# Side-chain swaps in a nanobody against a Fido domain-containing protein

The target is a Fido domain-containing protein from Bacteria candidate phyla, possibly a single domain of it.

Target sequence: MQFITVDEVKRVAFVLAQKQLVGDEPIPSFESRYAGKLENCLAQSAVTYAKRSLYPTLIDKASIIFYLMIKNHPFLNGNKRIAVTSLMLLMYKNNHWLKVDPRNFYEFAVWIASSPAKLQKEVVEAIKSFIKIHLIKRT

Starting nanobody, numbered sequentially along the chain: QVQLVESGGGLVQPGGSLRLSCAASRSIFYDSIVGWYRQAPGKERESVASHDSRGGTDYADSVKGRFTISRDNAKNTVYLQMNSLKPEDTAVYYCTTFDLRSGTLSWGQGTQVTVSS

Predicted starting complex, target first:
Amino acid sequence: MQFITVDEVKRVAFVLAQKQLVGDEPIPSFESRYAGKLENCLAQSAVTYAKRSLYPTLIDKASIIFYLMIKNHPFLNGNKRIAVTSLMLLMYKNNHWLKVDPRNFYEFAVWIASSPAKLQKEVVEAIKSFIKIHLIKRT
Amino acid sequence: QVQLVESGGGLVQPGGSLRLSCAASRSIFYDSIVGWYRQAPGKERESVASHDSRGGTDYADSVKGRFTISRDNAKNTVYLQMNSLKPEDTAVYYCTTFDLRSGTLSWGQGTQVTVSS
């Protein structure tokens, strides 16, 4: 299982999200982000509880990372777009892809961003379902 | 893809009531998260009320005690009963469903609610 790093988010996911800004509000530089927030989002996928991984599978890890990158706002702007490109990069590194209409994918990110924090478990479950349904192997 | 159609919006005086309805084009409420969201001009879309697949409900603090979400699975309809309306409740209201089995999110087109004296 391949993980996603802060450097890979910077070099690939963030750059892809910036390029997709034609007609949208620009994303400020990577260095303008809130210090430590991205690192914390990525670290949560490795958390253990009672000596067990809280997020044991790729889909579990991907789901909590995607949720936290949207909800915890590690960047000044573009958190939904960067979360989408980061999730795609994580799947790509693990020989997978998400077959989904980009518009539907972004609207899903909007739904997550607008969701109540109290429903984190339910929303993370929705993300797992979304990934499972759209997941394909790369050739 | 499920289509969602909101109705019941309109102009109402402060302290008034409205009941929003959201009709789904087919049954998707089994194993689904349903909700009402709103967006005022110049603001981010926000959750108002939600109803999870297990029957639990949640409300934004600003509407708790005034708004009630419910659903009628036989009619494929989700409701938002809005009481004691305030000017700050003015927004476009959207219903949503997320079907946990199909991984499909659906949004309605929205219905305008205006609370003005």

All structures and changes in binding described here are predicted by computation, not measured.

## 1. Serine 102 to tryptophan

The first variant swaps serine 102 to tryptophan in CDR3 of the starting nanobody, which has no reliable pose and so no assignable contacts. Predicted affinity probably falls. The variant cannot be placed on the target either, leaving no structural explanation.

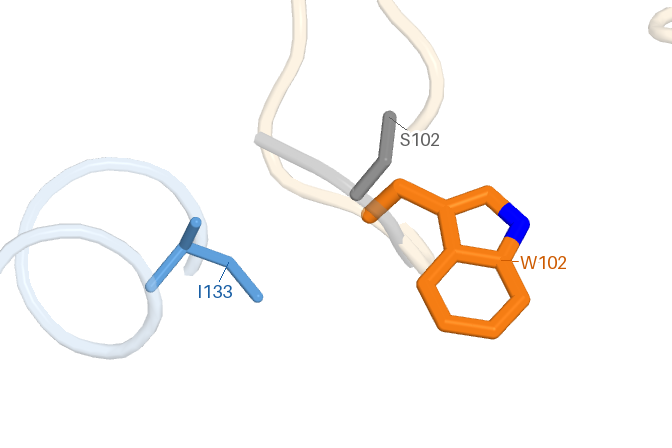
Serine 102 to tryptophan near target Ile133, with the old side chain gray, the new one orange and the target blue. The close-ups each come from a single predicted structure, whose polar contacts are dashed; only those that persist from model to model count as bonds in the text.

## 2. Arginine 101 to valine

Arginine 101 to valine removes a positive charge from CDR3, again at a position with no known partners. The swap renders the binder less potent in the prediction. The pose remains uncertain, so the loss cannot be traced to a contact.

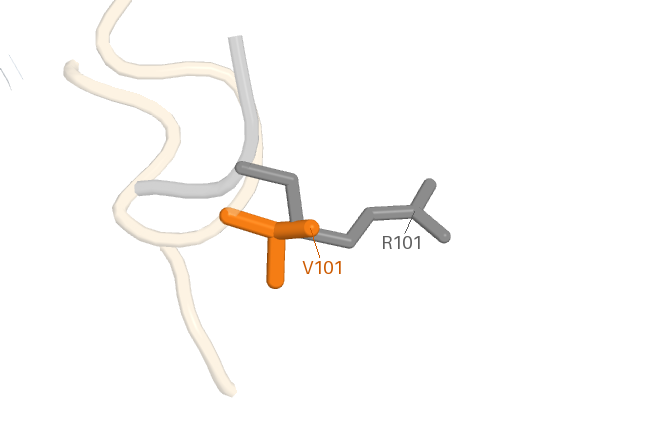
Arginine 101 to valine, with no target residue close enough to be drawn.

## 3. Aspartate 52 to threonine

Aspartate 52 to threonine alters CDR2 of the same unplaced starting design. The modelled interaction benefits greatly, and this variant becomes the current lead.

A credible pose emerges, with Thr52 resting against target Leu119 and Glu122. Aspartate would plausibly be repelled by the glutamate and costly to bury beside the leucine, whereas threonine is neutral and offers a methyl group for packing.

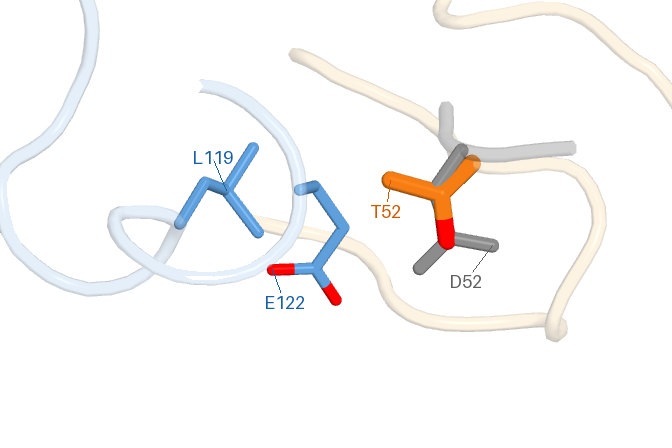
Aspartate 52 to threonine, with target Leu119 and Glu122.

## 4. Serine 50 to phenylalanine

Serine 50 to phenylalanine enlarges a CDR2 residue that only grazes target Pro116 and Leu119. The swap yields a binder predicted to be about equivalent to the current lead and is not kept.

The ring lies against target Trp111, Ser115, Pro116 and Leu119, and binder Asp58 gains a salt bridge to target Lys118. However, binder Ser47 leaves target Pro116 and hydrogen bonds to the backbone of Ser114, while binder Tyr37 shifts its hydrogen bond to the backbone of target Trp111. The rearrangement may offset the added packing.

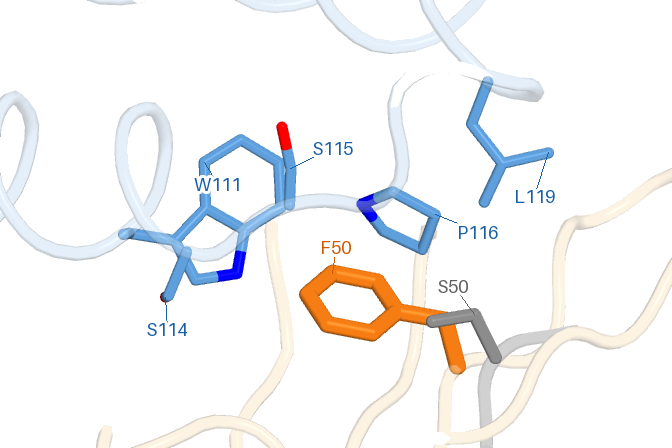
Serine 50 to phenylalanine, with target Trp111, Ser114, Ser115, Pro116 and Leu119.

## 5. Leucine 100 to valine

Leucine 100 to valine shortens a CDR3 side chain that lies on target Glu125 and Ala126, while its backbone hydrogen bonds to Ser129. In the model, the variant engages the target about as strongly as the current lead, which stands.

Val100 keeps the backbone bond but loses the packing. Binder Ile33 gains contact with target Val123, and binder Arg45 loses a salt bridge to target Glu107. Leucine's packing here appears modest enough to be compensated.

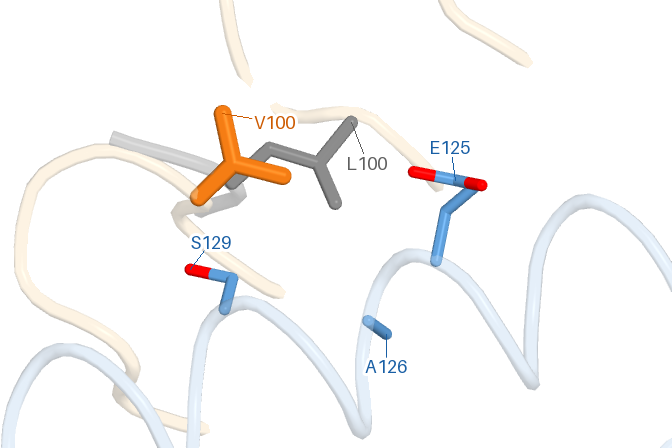
Leucine 100 to valine, with target Glu125, Ala126 and Ser129.

## 6. Aspartate 58 to leucine

Aspartate 58 to leucine replaces a CDR2 residue that sits against Pro116 and Lys118 in a target loop. The predicted change in binding is a large decrease.

The variant has no dependable pose. Leucine may be a poor shape for this spot and offers no polar group to the lysine, but no contacts are available to confirm either idea.

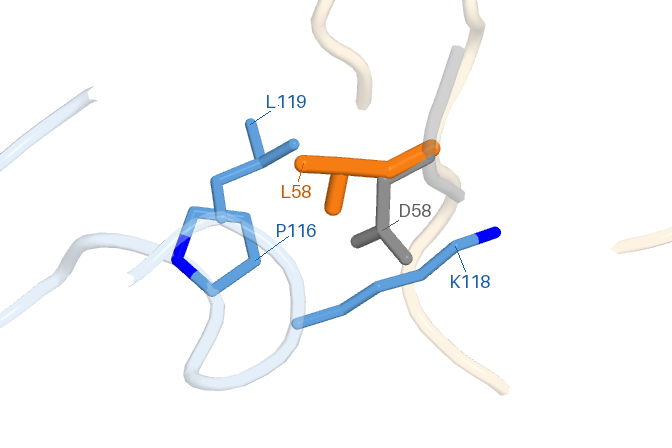
Aspartate 58 to leucine, laid onto the earlier design's pose, with target Pro116, Lys118 and Leu119.

## 7. Threonine 104 to isoleucine

Threonine 104 to isoleucine changes a CDR3 residue with no persistent target contact. Computed affinity falls relative to the current lead. Ile104 finds no steady partner either, so the contacts do not explain the loss; an effect on loop shape is possible.

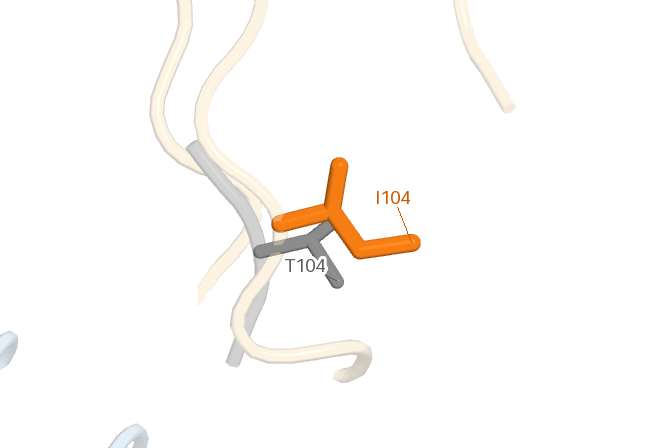
Threonine 104 to isoleucine, with no target residue within drawing range.

## 8. Phenylalanine 98 to glutamine

Phenylalanine 98 to glutamine replaces a CDR3 ring that packs against target Phe108, Trp111, Ala126 and Ser129. The swap is predicted to render the binder far less potent.

The nanobody can no longer be placed with confidence. A flexible, polar amide is presumably a poor substitute for a flat ring on this largely hydrophobic, helical surface.

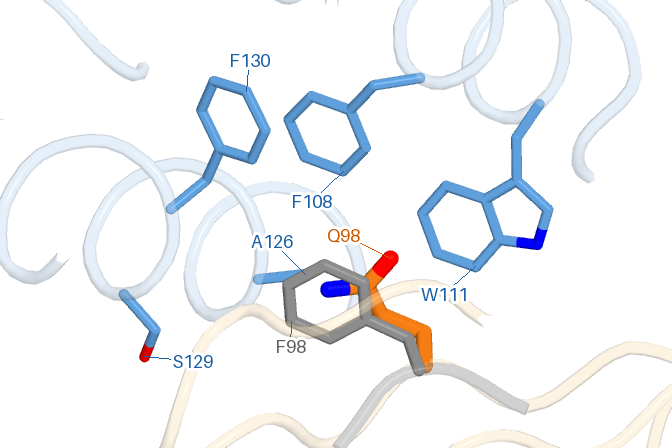
Phenylalanine 98 to glutamine, with target Phe108, Trp111, Ala126, Ser129 and Phe130.

## 9. Serine 102 to tyrosine

Serine 102 to tyrosine revisits a CDR3 position that, in the current lead, just brushes target Ile133. The predicted interaction benefits, and Tyr102 is carried forward alongside Thr52.

The tyrosine also makes only glancing contact with Ile133, and binder Thr57 loses a backbone hydrogen bond to target Lys118. These contacts do not account for the gain.

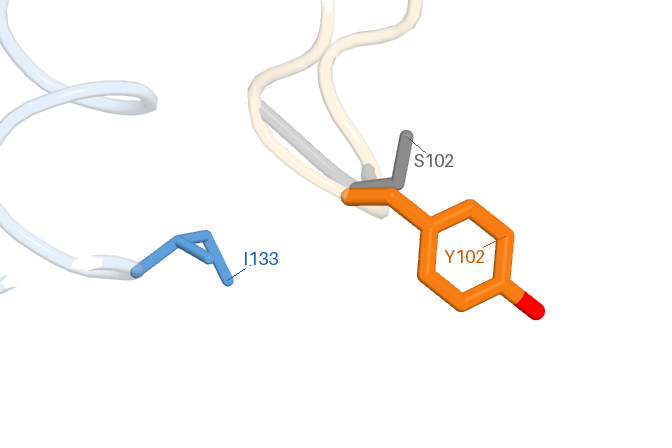
Serine 102 to tyrosine, with target Ile133.

## 10. Leucine 100 to tyrosine

Leucine 100 to tyrosine alters a CDR3 residue that now packs on target Glu125 and keeps its backbone bond to Ser129. The swap yields a tighter binder in the model, which becomes the current lead.

Tyr100 retains these contacts, also covers Ala126, and hydrogen bonds to the backbone of target Glu122. Binder Arg54 gains a salt bridge to target Glu125 and binder Phe98 gains packing on Ser129, while binder Tyr37 leaves target Ser115. Tyrosine probably suits this helix because its ring lies along the surface and its hydroxyl reaches a partner unavailable to leucine or valine.

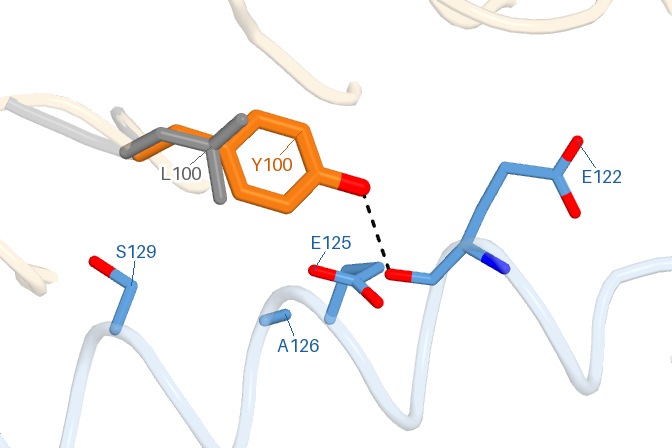
Leucine 100 to tyrosine, with target Glu122, Glu125, Ala126 and Ser129.

## 11. Leucine 105 to valine

Leucine 105 to valine trims a CDR3 side chain resting on target Phe108 and Trp111. The variant is predicted to engage the target far less strongly than the current lead.

Val105 still touches both rings, but the hydrogen bond from binder Tyr37 to target Trp111 disappears, as does the salt bridge from binder Arg54 to target Glu125. The shorter side chain may seat the nanobody less well against Trp111.

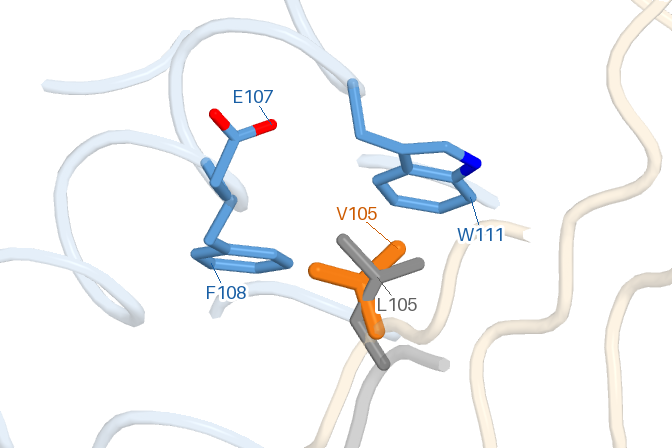
Leucine 105 to valine, with target Glu107, Phe108 and Trp111.

## 12. Tyrosine 102 to threonine

Tyrosine 102 to threonine removes the CDR3 ring that skims target Ile133. Predicted binding shows essentially no change, and tyrosine stays.

Thr102 skims the same residue. Binder Asp58 gains contact with target Leu119, and binder Arg54 loses its salt bridge to target Glu125. A ring thus seems unnecessary at position 102, despite tyrosine's earlier advantage over serine.

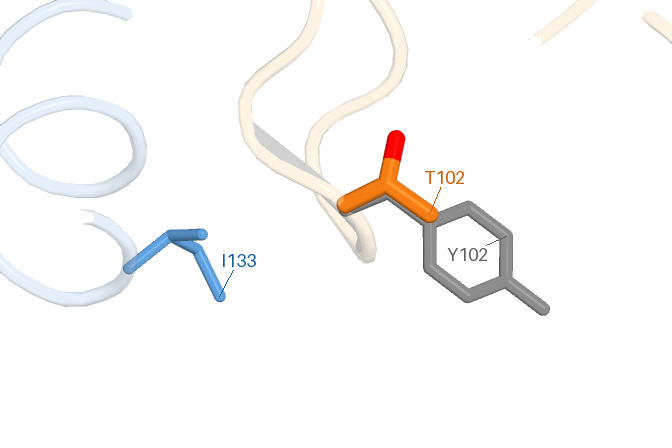
Tyrosine 102 to threonine, with target Ile133.

## 13. Isoleucine 33 to leucine

Isoleucine 33 to leucine moves the branch point of a CDR1 side chain that touches target Trp111 and Glu122. Predicted affinity rises, and the variant becomes the current lead.

Leu33 packs on Trp111 alone, and binder Asp58 gains contact with target Leu119. Binder Ser47 loses a backbone hydrogen bond to target Ser114, and binder Arg54 its salt bridge to target Glu125. Leucine may fit the tryptophan better while keeping nonpolar surface away from the glutamate, although the contacts alone show no clear gain.

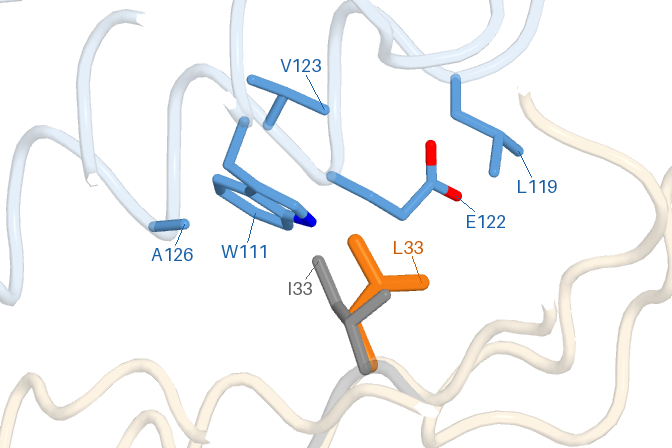
Isoleucine 33 to leucine, with target Trp111, Leu119, Glu122, Val123 and Ala126.

## 14. Aspartate 58 to tryptophan

Aspartate 58 to tryptophan puts a large ring in CDR2 where the acid now lies against target Lys118 and Leu119. The swap renders the binder neither more nor less potent in the prediction, and aspartate is retained.

Trp58 keeps both partners and adds Pro116, so a negative charge is not essential. An indole can lie favorably against lysine and proline in a way leucine cannot, which may explain their different outcomes, though leucine was tried in an earlier lead.

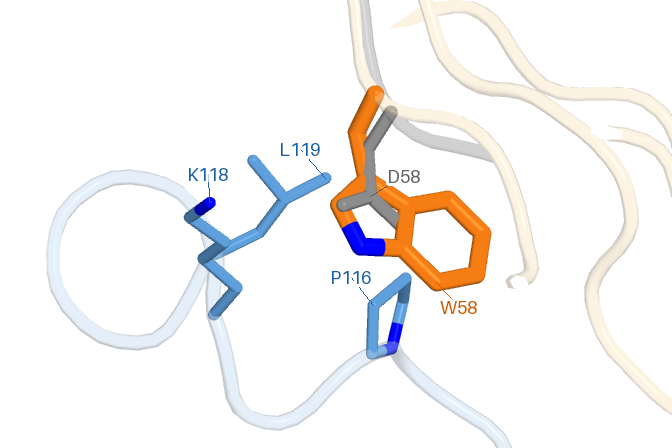
Aspartate 58 to tryptophan, with target Pro116, Lys118 and Leu119.

## 15. Tyrosine 102 to phenylalanine

Tyrosine 102 to phenylalanine removes the hydroxyl from the CDR3 residue bordering target Ile133. The modelled interaction is essentially unaffected, and the current lead stands. Phe102 makes the same marginal contact, suggesting that the hydroxyl contributes little.

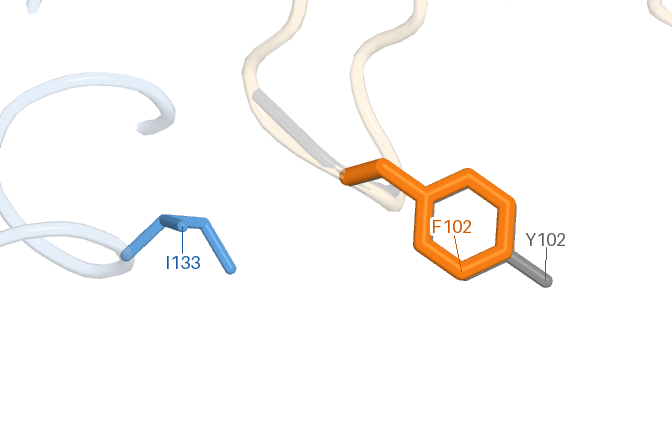
Tyrosine 102 to phenylalanine, with target Ile133.

## 16. Phenylalanine 98 to proline

Phenylalanine 98 to proline replaces the CDR3 ring seated among target Phe108, Trp111, Ala126 and Ser129. The swap is expected to yield a much looser binder.

No reliable pose survives. Proline is nonpolar but probably too short to fill the site, and its constrained backbone may also distort the base of the loop.

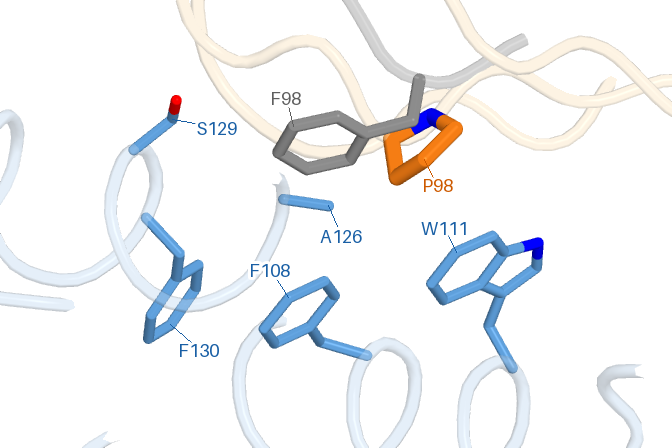
Phenylalanine 98 to proline, with target Phe108, Trp111, Ala126, Ser129 and Phe130.

## 17. Phenylalanine 98 to serine

Phenylalanine 98 to serine puts a small polar residue in place of the same ring on target Phe108, Trp111, Ala126 and Ser129. In the model, the variant engages the target far less strongly than the current lead.

The pose is again unresolved. Glutamine, proline and serine differ widely in chemistry, so the likely common cause is loss of the large aromatic surface.

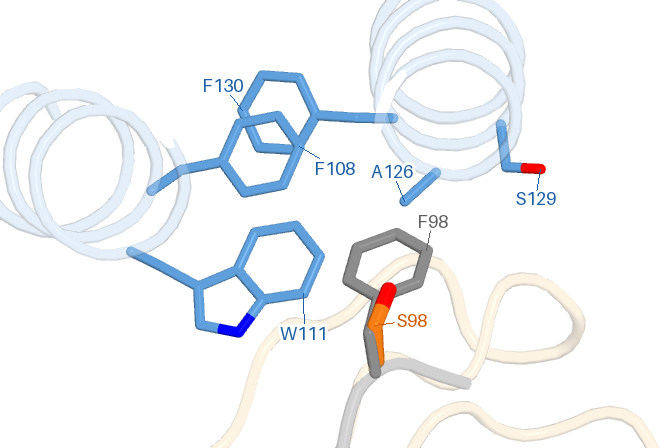
Phenylalanine 98 to serine, with target Phe108, Trp111, Ala126, Ser129 and Phe130.

## 18. Tyrosine 100 to leucine

Tyrosine 100 to leucine restores the original CDR3 residue, now with Leu33 present. The tyrosine packs on target Glu125 and Ala126, bonds to the backbone of Glu122, and uses its own backbone to bond to Ser129. Predicted binding shows a large decrease.

Leu100 keeps only the Glu125 and Ser129 contacts, and binder Phe98 loses its packing on target Ser129. Binder Leu33 gains target Glu122 and Val123, and binder Asp58 forms a salt bridge to target Lys118, apparently without compensating. This supports a role for the tyrosine's reach and hydroxyl.

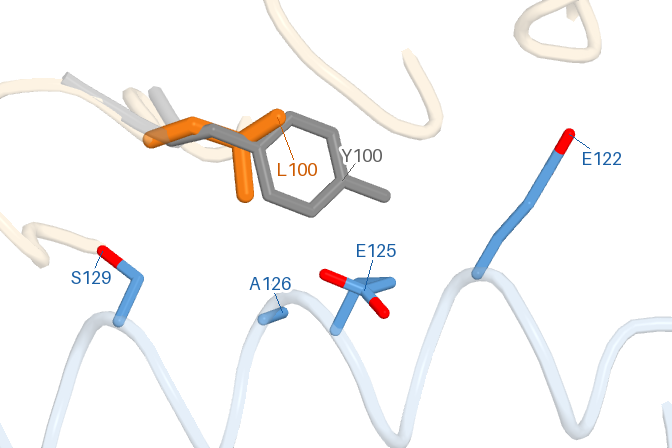
Tyrosine 100 to leucine, with target Glu122, Glu125, Ala126 and Ser129.

## The final design and what the target favors

The best design is variant 13, which carries Leu33, Thr52, Tyr100 and Tyr102. It has a confidently modelled interface and is predicted to bind far better than the starting nanobody.

Final sequence: QVQLVESGGGLVQPGGSLRLSCAASRSIFYDSLVGWYRQAPGKERESVASHTSRGGTDYADSVKGRFTISRDNAKNTVYLQMNSLKPEDTAVYYCTTFDYRYGTLSWGQGTQVTVSS

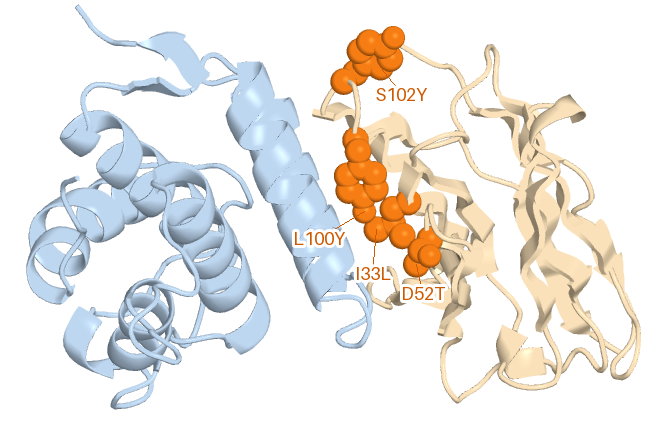
The final complex, with the target pale blue, the binder pale orange and the side chains that differ from the start as orange spheres.

The predictions favor hydrophobic packing around target Trp111. Binder Phe98 spans this residue, Phe108, Ala126 and Ser129, and appears to need its large ring. Leucine is preferred to isoleucine at binder position 33 and to valine at 105, so shape seems to matter as well as hydrophobicity. Binder framework residues Tyr37 and Trp107 also pack on Trp111, with Tyr37 adding a hydrogen bond.

Along the helix bearing target Glu122 and Glu125, the predictions favor neutral side chains with a hydroxyl: threonine at binder position 52, and at 100 a tyrosine that both packs and hydrogen bonds. Beside target Lys118 and Leu119, binder position 58 accepts aspartate or tryptophan. Peripheral position 102 does about equally well with tyrosine, phenylalanine or threonine, and extra bulk at 50 brings no net gain.

The predictions argue against an acid at binder position 52, small or polar residues at 98, leucine at 58, and shortening Tyr100 or Leu105. Valine at 101, isoleucine at 104 and probably tryptophan at 102 are also disfavored, for reasons the structures do not reveal. Binder Arg54 and Lys64 remain close to like charges on target Lys121 and Lys118, respectively, and whether relieving these pairings would help is untested.